The surface this binder covers is mostly β-strand, broken by loops and flanked by short stretches of helix. Prolines, aliphatic side chains and a few aromatics make much of it greasy, while lysines and scattered acidic residues put charge around them. It belongs to a CpXC domain-containing protein from the archaeon Candidatus Lokiarchaeota.

Target sequence: MDSEEMTEDLLKKIEKIDSDIFNPIVIHCERCNKKVVIPIPIQPILESEKREVLITYVHKNNKNNDKHCLVFEVDHDFNILLPKAIDVIISTVSSTGNEKKKVEQKTSDLRYVIINCEKCCKNIHVPVPTKIIENSDIPKTPITYIHKEKNNTDPHCVILYLDKDYGDRDTRFPDVLILYLFPYWLKKKYCFT

Starting binder, 63 residues: MYYTLILVRDRKGKKLRAYLIADDSESPLPLSEEELEEIVDALEDSDEVEEAIERVVRRRRRR

Co-folded model of the target and the binder:
Amino acid sequence: MDSEEMTEDLLKKIEKIDSDIFNPIVIHCERCNKKVVIPIPIQPILESEKREVLITYVHKNNKNNDKHCLVFEVDHDFNILLPKAIDVIISTVSSTGNEKKKVEQKTSDLRYVIINCEKCCKNIHVPVPTKIIENSDIPKTPITYIHKEKNNTDPHCVILYLDKDYGDRDTRFPDVLILYLFPYWLKKKYCFT
Amino acid sequence: MYYTLILVRDRKGKKLRAYLIADDSESPLPLSEEELEEIVDALEDSDEVEEAIERVVRRRRRR
């Protein structure tokens, strides 16, 4: 009985997303310990020459404000490979002052990792919070990094696999990035009573 | 209410395609490059993202 009530809420979300553009898929997020409905864009899957399309879905656990991502692959029949929940770092260089972001973060525990970004065609510096690595129980800690160059609209997504010495051994580049944005509320129109 | 921004890049493709889905909307909203830049520039700051999305939605509803 209880699981069917949860399924009914999921069914409403599926119905809202289902269209000629998106195929709604349900994935269990281990980090949130709940099912999430993900709008998979149909054309990128069908157009891809790869057997599986690598997708990164950024979402947040509202209970503890924990932003992270699900990384998974989708085949041409929309079958999902087992998803993994991993940490995400978002760094946009939207302002004219890159130094402002670096200065604000210099007082926190950050390590900068150099990796080659295939979209930038150059090495980039990824600001990694040391707590992510220090708190990890595994030899290689996966981290999704999303960044944008300041003069374009083209955010790049990179997945790092960092050891305890901040060495990156395997870099992956997702084919699809899905960003789950924060809840939308208007102040006076927010209707707080 | 939540917004989902979907960015699609084929490694072979030259163009980034973007869609915005709102919980209270029936149809996806394909974004122009200028609209995408406005939202992506605000991505780290939830208040700025909310304002950018609201501006994009308001402009489209006036048409």
């Amino acid at each position: 009985m209880d699981s069917e009530e949860m399924t009914e809420d999921l069914l409403k979300k599926i119905e809202k997303i289902d269209s000629d553009i998106f195929n709604p898929i349900v994935i269990h997020c281990e980090r949130c310990n709940k099912k999430v409905v993900i709008p998979i864009p149909i054309q990128p899957i069908l157009e891809s020459e790869k057997r599986e399309v690598l997708i990164t879905y950024v979402h947040k656990n509202n209970k503890n404000n924990d932003k992270h991502c699900l990384v998974f692959e989708v085949d041409h029949d929309f079958n999902i490979l087992l998803p993994k929940a991993i940490d995400v770092i978002i760094s946009t260089v939207s302002s004219t002052g890159n130094e402002k972001k670096k200065v604000e973060q210099k007082t926190s525990d950050l390590r900068y990792v150099i990796i080659n970004c295939e979209k930038c065609c150059k090495n980039i510096h990824v600001p990694v919070p040391t707590k992510i690595i220090e708190n990890s129980d595994i030899p290689k800690t996966p981290i999704t990094y999303i960044h944008k160059e300041k003069n374009n609209t083209d955010p790049h997504c990179v997945i790092l696999y960092l050891d305890k010495d901040y060495g990156d051994r395997d870099t992956r580049f997702p084919d699809v990035l899905i960003l789950y944005l924060f809840p939308y509320w208007l102040k006076k129109k927010y209707c707080f009573t | 209410m939540y917004y989902t921004l979907i960015l699609v890049r084929d490694r072979k493709g030259k163009k980034l395609r973007a869609y915005l889905i709102a919980d209270d909307s029936e149809s996806p909203l394909p974004l122009s490059e200028e609209e995408l830049e406005e939202i992506v520039d605000a991505l780290e700051d939830s208040d700025e993202v909310e304002e950018a999305i609201e501006r994009v939605v308001r402009r489209r509803r006036r048409r």

Every structure and every outcome below is computed, not measured, so each effect on binding is a prediction. At the outset, the starting binder has no reliably modelled position on the target. It is the first current lead, and each trial changes the current lead.

## Trial 1: positions 17, 24, 44 and 53

Four swaps come together: arginine 17 to asparagine in strand 2, aspartate 24 to threonine and glutamate 44 to tryptophan in loops, and isoleucine 53 to tryptophan in helix 2. No contacts can be assigned to the old residues. The set is expected to hurt, and the current lead stays. The new residues cannot be placed reliably either, so the contacts offer no explanation.

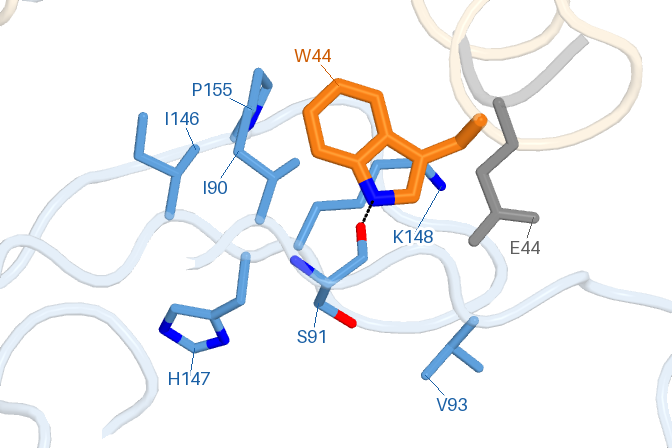
Glutamate 44 to tryptophan, old side chain gray, new one orange and target residues blue, including Ile90, Ile146, Lys148 and Pro155, with the old binder laid onto the new pose. Each close-up shows one of several predicted models, with close polar atoms joined by dashes; the text goes by what most predictions agree on, which may be fewer bonds.

## Trial 2: positions 3 and 28

Tyrosine 3 to phenylalanine, in strand 1, joins proline 28 to tryptophan, in a loop. Again the old residues have no dependable contacts. The pair is expected to make little difference, and the current lead is kept. With no trustworthy placement afterward, the model gives no reason.

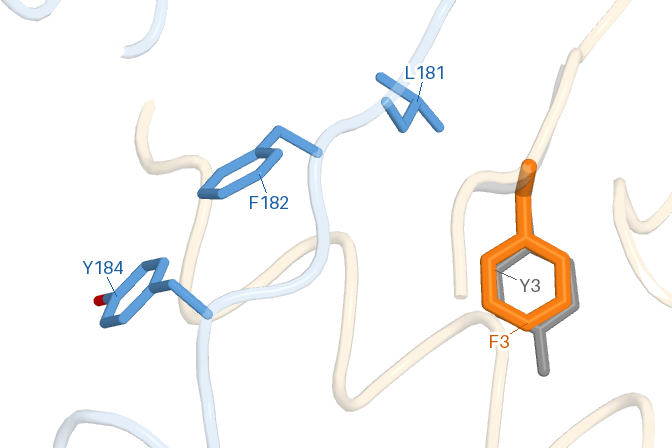
Tyrosine 3 to phenylalanine, with target residues Leu181, Phe182 and Tyr184.

## Trial 3: positions 37 and 46

Here glutamate 37 to glutamine, in helix 1, is paired with serine 46 to aspartate, at helix 2. Neither old residue has a settled partner. Together the swaps are expected to help, and the result becomes the current lead. Gln37 now rests against target Thr153, while Asp46 forms salt bridges with target Lys60 and Lys67. Opposite charges probably contribute, though the two swaps are not separated.

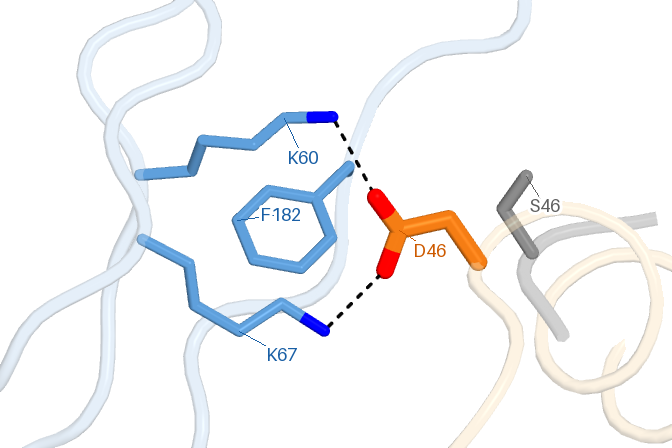
Serine 46 to aspartate, with target residues Lys60, Lys67 and Phe182.

## Trial 4: position 50

One swap, glutamate 50 to valine, falls in helix 2. The glutamate lies against target Pro183 and Tyr184, and its side chain hydrogen-bonds to the backbone of Tyr184. Replacing it is expected to help greatly, and the valine design takes over as the current lead. Val50 touches only Pro183. Elsewhere, binder Tyr19 reaches target Ile21, but Asp41 loses a backbone hydrogen bond to target Thr92 and Ile53 loses target Leu181. A nonpolar side chain plausibly suits the proline better than a charged one, but the contacts alone do not account for so large a gain.

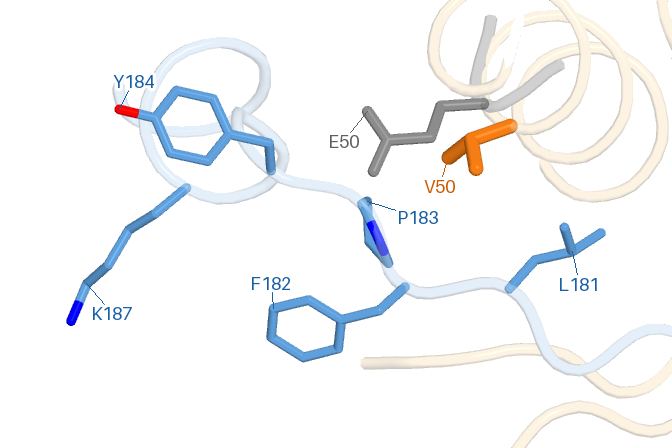
Glutamate 50 to valine, with target residues Leu181, Phe182, Pro183, Tyr184 and Lys187.

## Trial 5: position 8

Valine 8 to phenylalanine changes strand 1, where the valine touches target Pro44 and Val176. This swap is expected to help, and it is carried forward in the new current lead. Phe8 keeps both neighbors and adds target Pro41 and Gln43. Binder Arg11 gains a backbone hydrogen bond to target Glu47; Arg9 moves away from the like-charged target Lys119, and Glu44 no longer meets target Thr92. The larger nonpolar ring likely covers more of this proline-rich patch.

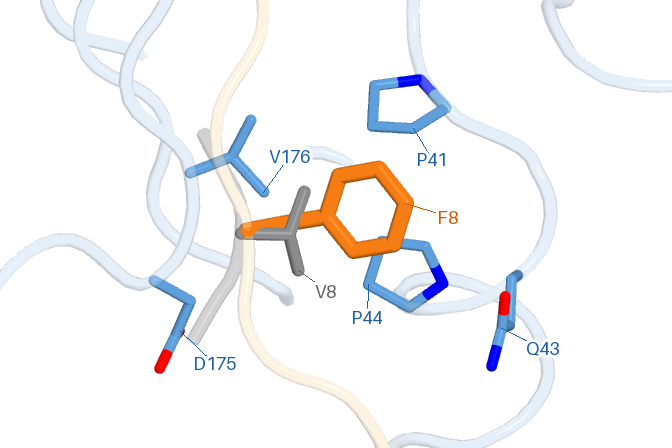
Valine 8 to phenylalanine, with target residues Pro41, Gln43, Pro44, Asp175 and Val176.

## Trial 6: positions 21, 40, 46 and 50

The swaps are isoleucine 21 to proline in strand 2, valine 40 to leucine in helix 1, and aspartate 46 to serine and valine 50 to glutamine in helix 2. Ile21 touches target Phe22 and Pro39; Val40 meets Lys148, Thr153 and Pro155; Asp46 holds its salt bridges to Lys60 and Lys67; Val50 sits against Phe182 and Pro183. As a group they are expected to hurt badly, so the current lead stands. The modelled pose is no longer dependable, and no new contacts can be read. Proline fits poorly within a strand, a possible cause, but no single swap is isolated.

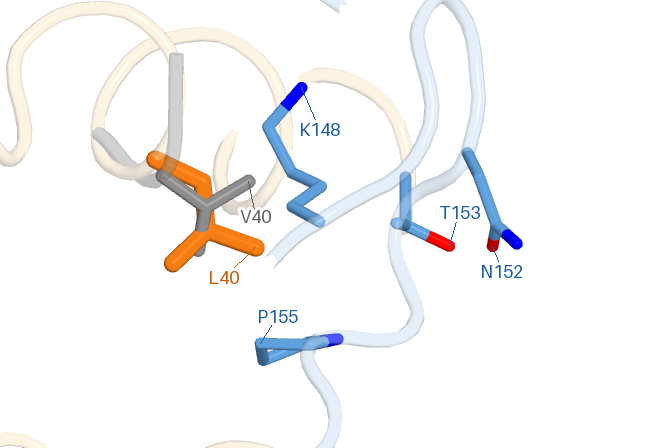
Valine 40 to leucine, with target residues Lys148, Asn152, Thr153 and Pro155.

## Trial 7: positions 5, 37, 40 and 48

This set holds leucine 5 to glutamate in strand 1, glutamine 37 to glutamate and valine 40 to phenylalanine in helix 1, and glutamate 48 to alanine in helix 2. Leu5 pairs backbone to backbone with target Leu179 and also covers its side chain. Gln37 hydrogen-bonds to Ser95 and touches Thr153; Val40 contacts Lys148, Thr153 and Pro155; Glu48 has no lasting partner. Severe harm is expected, and the current lead is retained. The interface can no longer be placed with confidence. Setting a charged glutamate against Leu179 may contribute, but the blame cannot be divided.

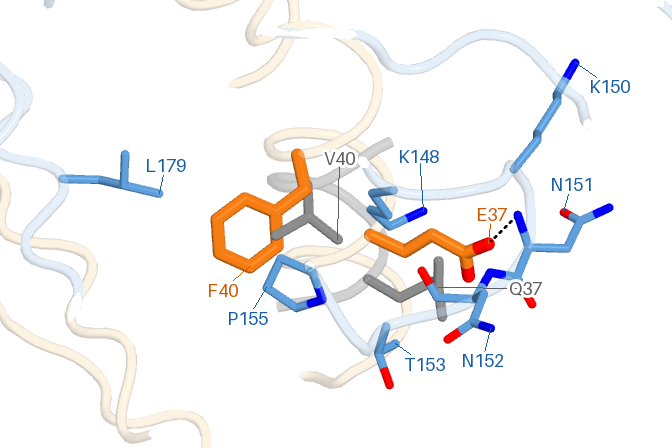
Valine 40 to phenylalanine and glutamine 37 to glutamate, with target residues including Lys148, Thr153, Pro155 and Leu179.

## Trial 8: position 22

Alanine 22 to glutamate lies in strand 2, where the alanine's backbone hydrogen-bonds to target Lys16. The swap is expected to change little, and the current lead remains. The backbone bond survives, and binder Glu44 gains a hydrogen bond to target Thr92. Since position 22 makes its contact through the backbone, its side chain probably matters less.

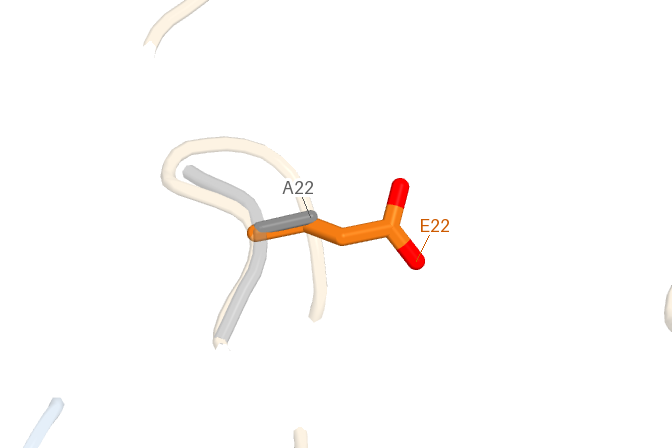
Alanine 22 to glutamate, with no target residue close enough to be drawn.

## Trial 9: position 40

Valine 40 to threonine tests helix 1 alone. The valine touches target Lys148, Thr153 and Pro155. Almost no net effect is expected, and valine stays in the current lead. Thr40 keeps Lys148 and Pro155 but gives up Thr153, which Gln37 also loses. The two side chains are similar in size, which may be why the exchange is tolerated.

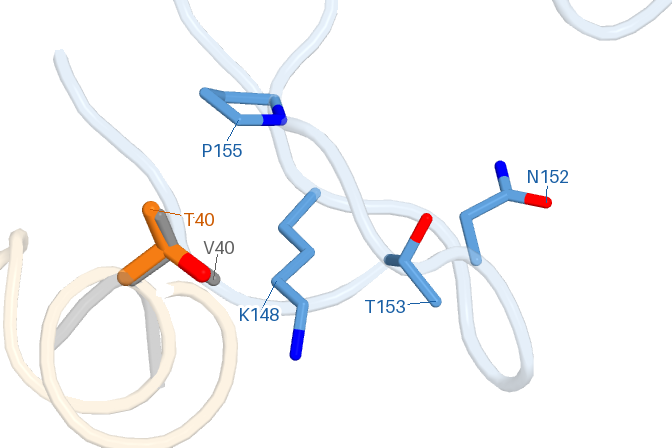
Valine 40 to threonine, with target residues Lys148, Asn152, Thr153 and Pro155.

## Trial 10: positions 2, 25, 40 and 43

Threonine returns at 40, now with tyrosine 2 to tryptophan, serine 25 to glutamate and leucine 43 to isoleucine, all three in loops. Tyr2 hydrogen-bonds to target Asn62 and touches Tyr180 and Phe182; Ser25 makes a backbone hydrogen bond to Lys16; Val40 has the contacts just described; Leu43 meets Thr92, Pro155 and Leu179. The combination is expected to help, and all four swaps enter the current lead.

Trp2 now covers target Lys13, Lys16 and Tyr180. Glu25 keeps its backbone bond, Thr40 keeps Lys148 and Pro155, and Ile43 exchanges Thr92 for Ile90. Binder Pro28 gains target Ile21, and Glu44 gains Ile90 and a hydrogen bond to Thr92, while Arg11 loses its bond to Glu47 and Val50 loses Phe182. Tryptophan's broad aromatic surface may help, but only threonine 40 has been tried alone, with little effect.

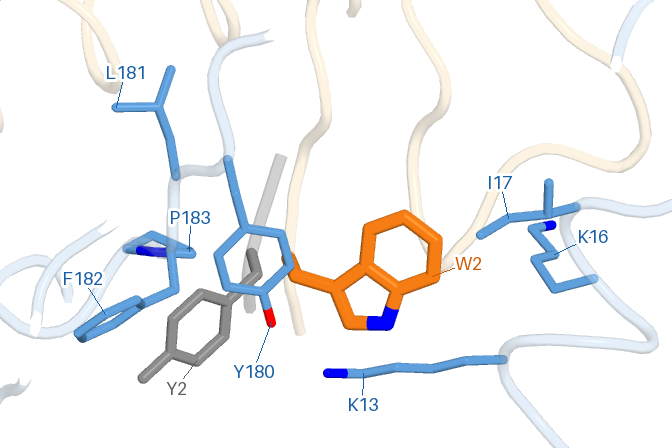
Tyrosine 2 to tryptophan, with target residues including Lys13, Lys16, Tyr180, Phe182 and Pro183.

## Trial 11: positions 9, 19, 22 and 43

Arginine 9 to lysine in strand 1 is combined with tyrosine 19 to valine and alanine 22 to serine in strand 2, plus isoleucine 43 to aspartate in a loop. Arg9 forms a salt bridge with target Asp154, Tyr19 touches Ile21 and Phe22, Ala22 bonds through its backbone to Lys16, and Ile43 meets Ile90, Pro155 and Leu179. The set is expected to hurt severely; the current lead does not change. No reliable contacts remain. A charged aspartate is a poor match for the nonpolar surroundings of position 43, a likely but unisolated factor.

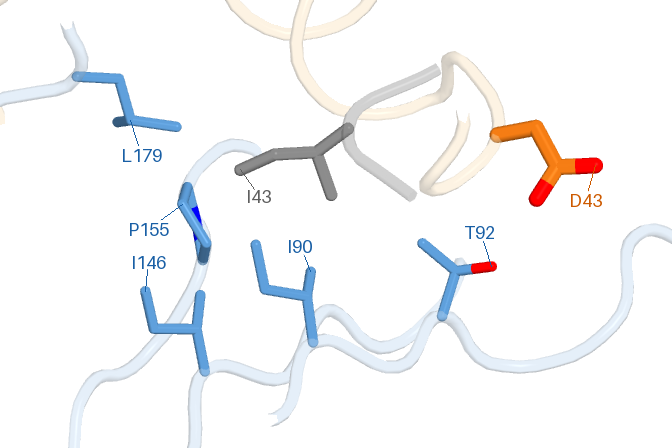
Isoleucine 43 to aspartate, laid onto the earlier design's pose, with target residues Ile90, Thr92, Ile146, Pro155 and Leu179.

## Trial 12: position 23

Aspartate 23 to glutamate alters a loop residue whose backbone hydrogen-bonds to target Lys16. It is expected to be nearly neutral, leaving the current lead in place. The same backbone bond persists, and the acidic charge is unchanged, which fits the small effect.

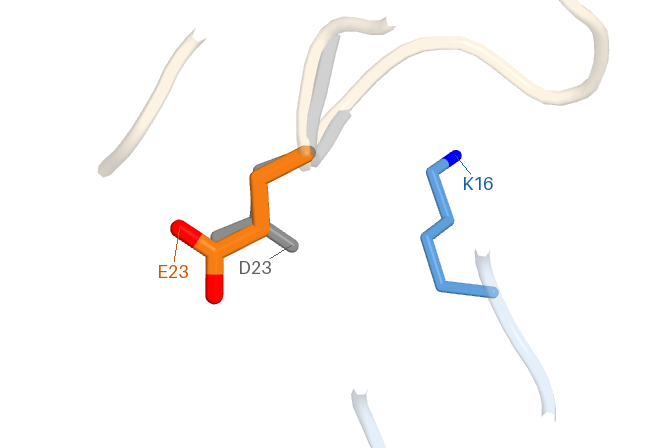
Aspartate 23 to glutamate, with target residue Lys16.

## Trial 13: positions 6, 16, 17 and 54

Isoleucine 6 to methionine is in strand 1, leucine 16 to aspartate and arginine 17 to histidine are in strand 2, and glutamate 54 to lysine is in helix 2. Ile6 is surrounded by target Phe22, Pro39, Pro41 and Ile178, and Leu16 lies on Asp154. Arg17 only grazes Gln43, as Glu54 does Pro183. Together these swaps are expected to hurt greatly, so the current lead holds. The pose loses its reliability. Aspartate 16 would put like charge near target Asp154, one possible reason among four changes.

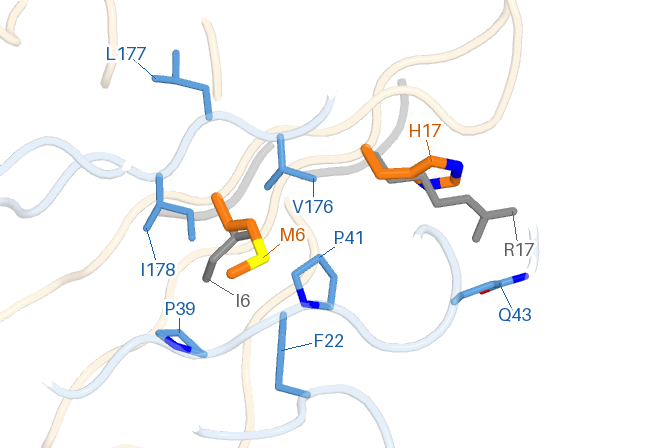
Isoleucine 6 to methionine and arginine 17 to histidine, with target residues including Phe22, Pro39, Pro41, Gln43 and Ile178.

## Trial 14: positions 1, 9, 40 and 46

Methionine 1 to tryptophan, arginine 9 to threonine, threonine 40 to phenylalanine and aspartate 46 to glutamine span a loop, strand 1 and both helices. Met1 touches target Pro183; Arg9 pairs with Asp154; Thr40 meets Lys148 and Pro155; Asp46 pairs with Lys60 and Lys67. The group is expected to hurt, and the current lead stays.

Trp1 still touches Pro183, and Phe40 adds Ile146 to its partners. But Thr9 merely brushes Asp175, and Gln46 has only a faint contact with Lys60. Binder Leu36 gains Pro155, Glu33 comes near like-charged Asp154, and Glu44 loses its packing against Ile90 and Thr92. Losing two sets of charge pairs is the likeliest reason.

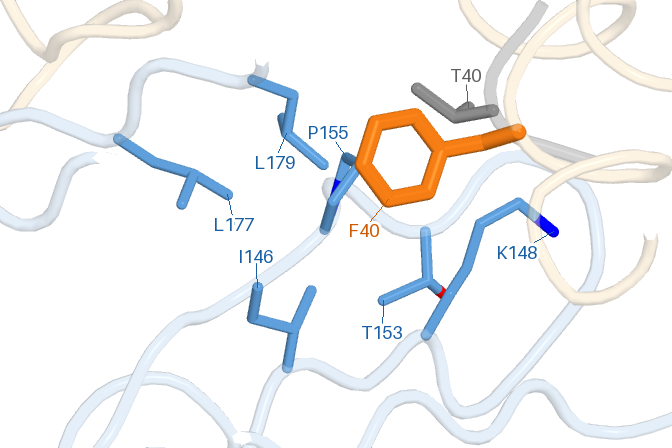
Threonine 40 to phenylalanine, with target residues including Ile146, Lys148, Thr153 and Pro155.

## Trial 15: positions 2, 40, 50 and 60

Tryptophan 2 to tyrosine, in a loop, accompanies threonine 40 to leucine in helix 1, and valine 50 to glutamine and arginine 60 to tyrosine in helix 2. Trp2 covers target Lys13, Lys16 and Tyr180; Thr40 touches Lys148 and Pro155; Val50 meets Pro183; Arg60 has no stable contact. Strong harm is expected, and the current lead survives. Tyr2 shifts to Tyr180, Phe182 and Pro183, while Leu40 and Gln50 keep the old partners and Tyr60 finds none. Arg11 regains its backbone bond to Glu47, and Ile53 reaches Leu181. Polar glutamine may suit Pro183 less well than valine, but these contacts do not explain the size of the loss.

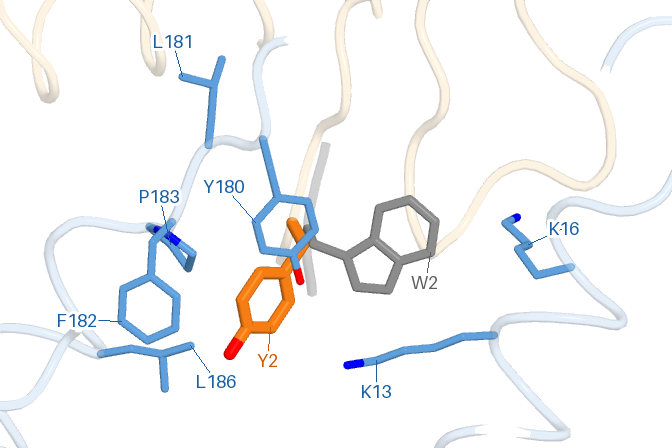
Tryptophan 2 to tyrosine, with target residues including Lys13, Lys16, Tyr180, Phe182 and Pro183.

## Trial 16: positions 12, 17, 21 and 23

Lysine 12 to arginine and aspartate 23 to glutamate are in loops; arginine 17 to lysine and isoleucine 21 to leucine are in strand 2. Lys12 has no lasting contact, Arg17 grazes target Gln43, Ile21 touches Phe22 and Pro39, and Asp23 bonds through its backbone to Lys16. Overall, little change is expected, and the current lead is kept. Lys17 contacts Gln43 more fully, with a hydrogen bond; the other three positions behave as before. Arg11 regains its bond to Glu47, and Glu44 loses Ile90. Each swap preserves charge or nonpolar character, consistent with the result.

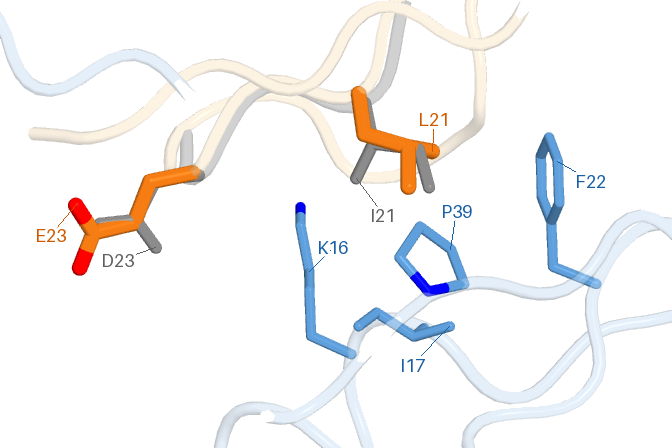
Isoleucine 21 to leucine and aspartate 23 to glutamate, with target residues Lys16, Ile17, Phe22 and Pro39.

## Trial 17: position 6

Isoleucine 6 to valine trims a strand 1 side chain that touches target Phe22, Pro39, Pro41 and Ile178. The swap is expected to be close to neutral, and isoleucine remains in the current lead. Val6 loses only Pro39. It is smaller but still nonpolar, which probably suffices here.

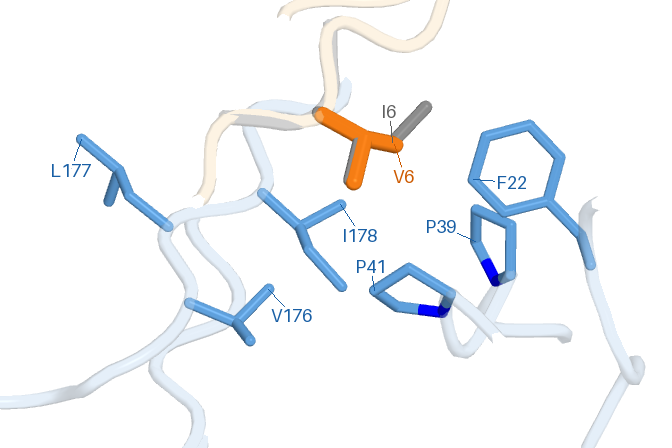
Isoleucine 6 to valine, with target residues including Phe22, Pro39, Pro41 and Ile178.

## Trial 18: positions 2 and 21

Tryptophan 2 to tyrosine appears again, this time with isoleucine 21 to phenylalanine in strand 2. Trp2 touches target Lys13, Lys16 and Tyr180; Ile21 touches Phe22 and Pro39. The pair is expected to hurt, and the current lead is unchanged. Tyr2 meets Tyr180 and Phe182 but not the lysines. Phe21 adds Ile17, while Pro28 loses Ile21 and Glu44 loses Ile90. The smaller aromatic at position 2 may cover less of the surface, though the swaps are not separated.

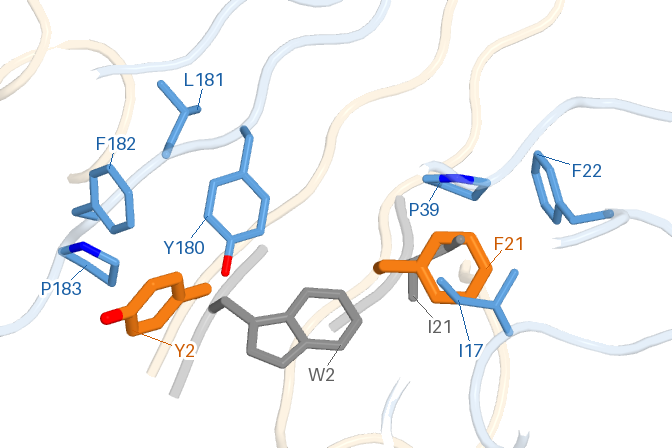
Tryptophan 2 to tyrosine and isoleucine 21 to phenylalanine, with target residues including Ile17, Phe22, Pro39, Tyr180 and Phe182.

The overall best is the design from trial 10. It is predicted to be far better than the starting binder, with a confidently modelled interface.

Final binder: MWYTLILFRDRKGKKLRAYLIADDEESPLPLSEEELQEITDAIEDDDEVVEAIERVVRRRRRR

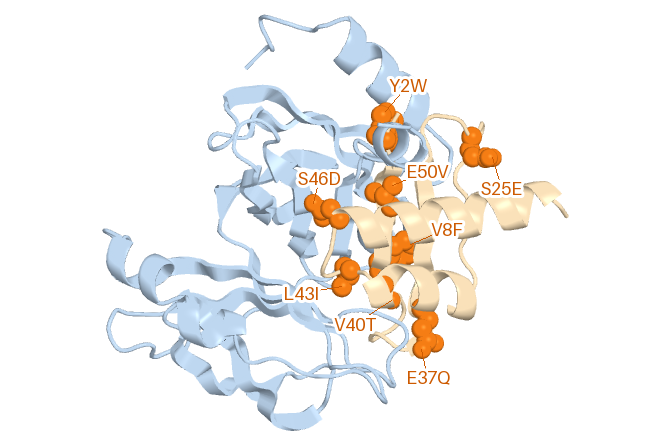
The whole final complex, target pale blue and binder pale orange, with side chains that differ from the start shown as orange spheres.

## What this target wants from a binder

The predictions favor a nonpolar strand 1 laid along the target strand that runs through Leu177, Leu179 and Leu181. Binder residues 3, 5 and 7 pair with it through their backbones. Position 6 accepts isoleucine or valine, and position 8 favors phenylalanine over valine, a swap tested alone.

At position 50, valine is strongly favored over glutamate beside target Pro183, the clearest single lesson. Glutamine there appears only in sets expected to hurt. Position 43 calls for an aliphatic residue; aspartate coincides with a lost pose, though in company.

Charge belongs at the edges. Aspartate 46 faces target Lys60 and Lys67, and arginine 9 faces Asp154. Sets that remove these charges are expected to hurt, but neither position is tested alone. Tryptophan 2 looks favorable over target Lys13, Lys16 and Tyr180, with the same reservation.

Some positions are forgiving. Position 40 takes valine or threonine about equally, while leucine and phenylalanine occur only in losing sets. Positions 22 and 23 contact Lys16 through their backbones and each tolerates glutamate. What the predictions advise against is acidic side chains on the nonpolar patches or near Asp154, and proline within strand 2, with the caution that these warnings come from combined swaps.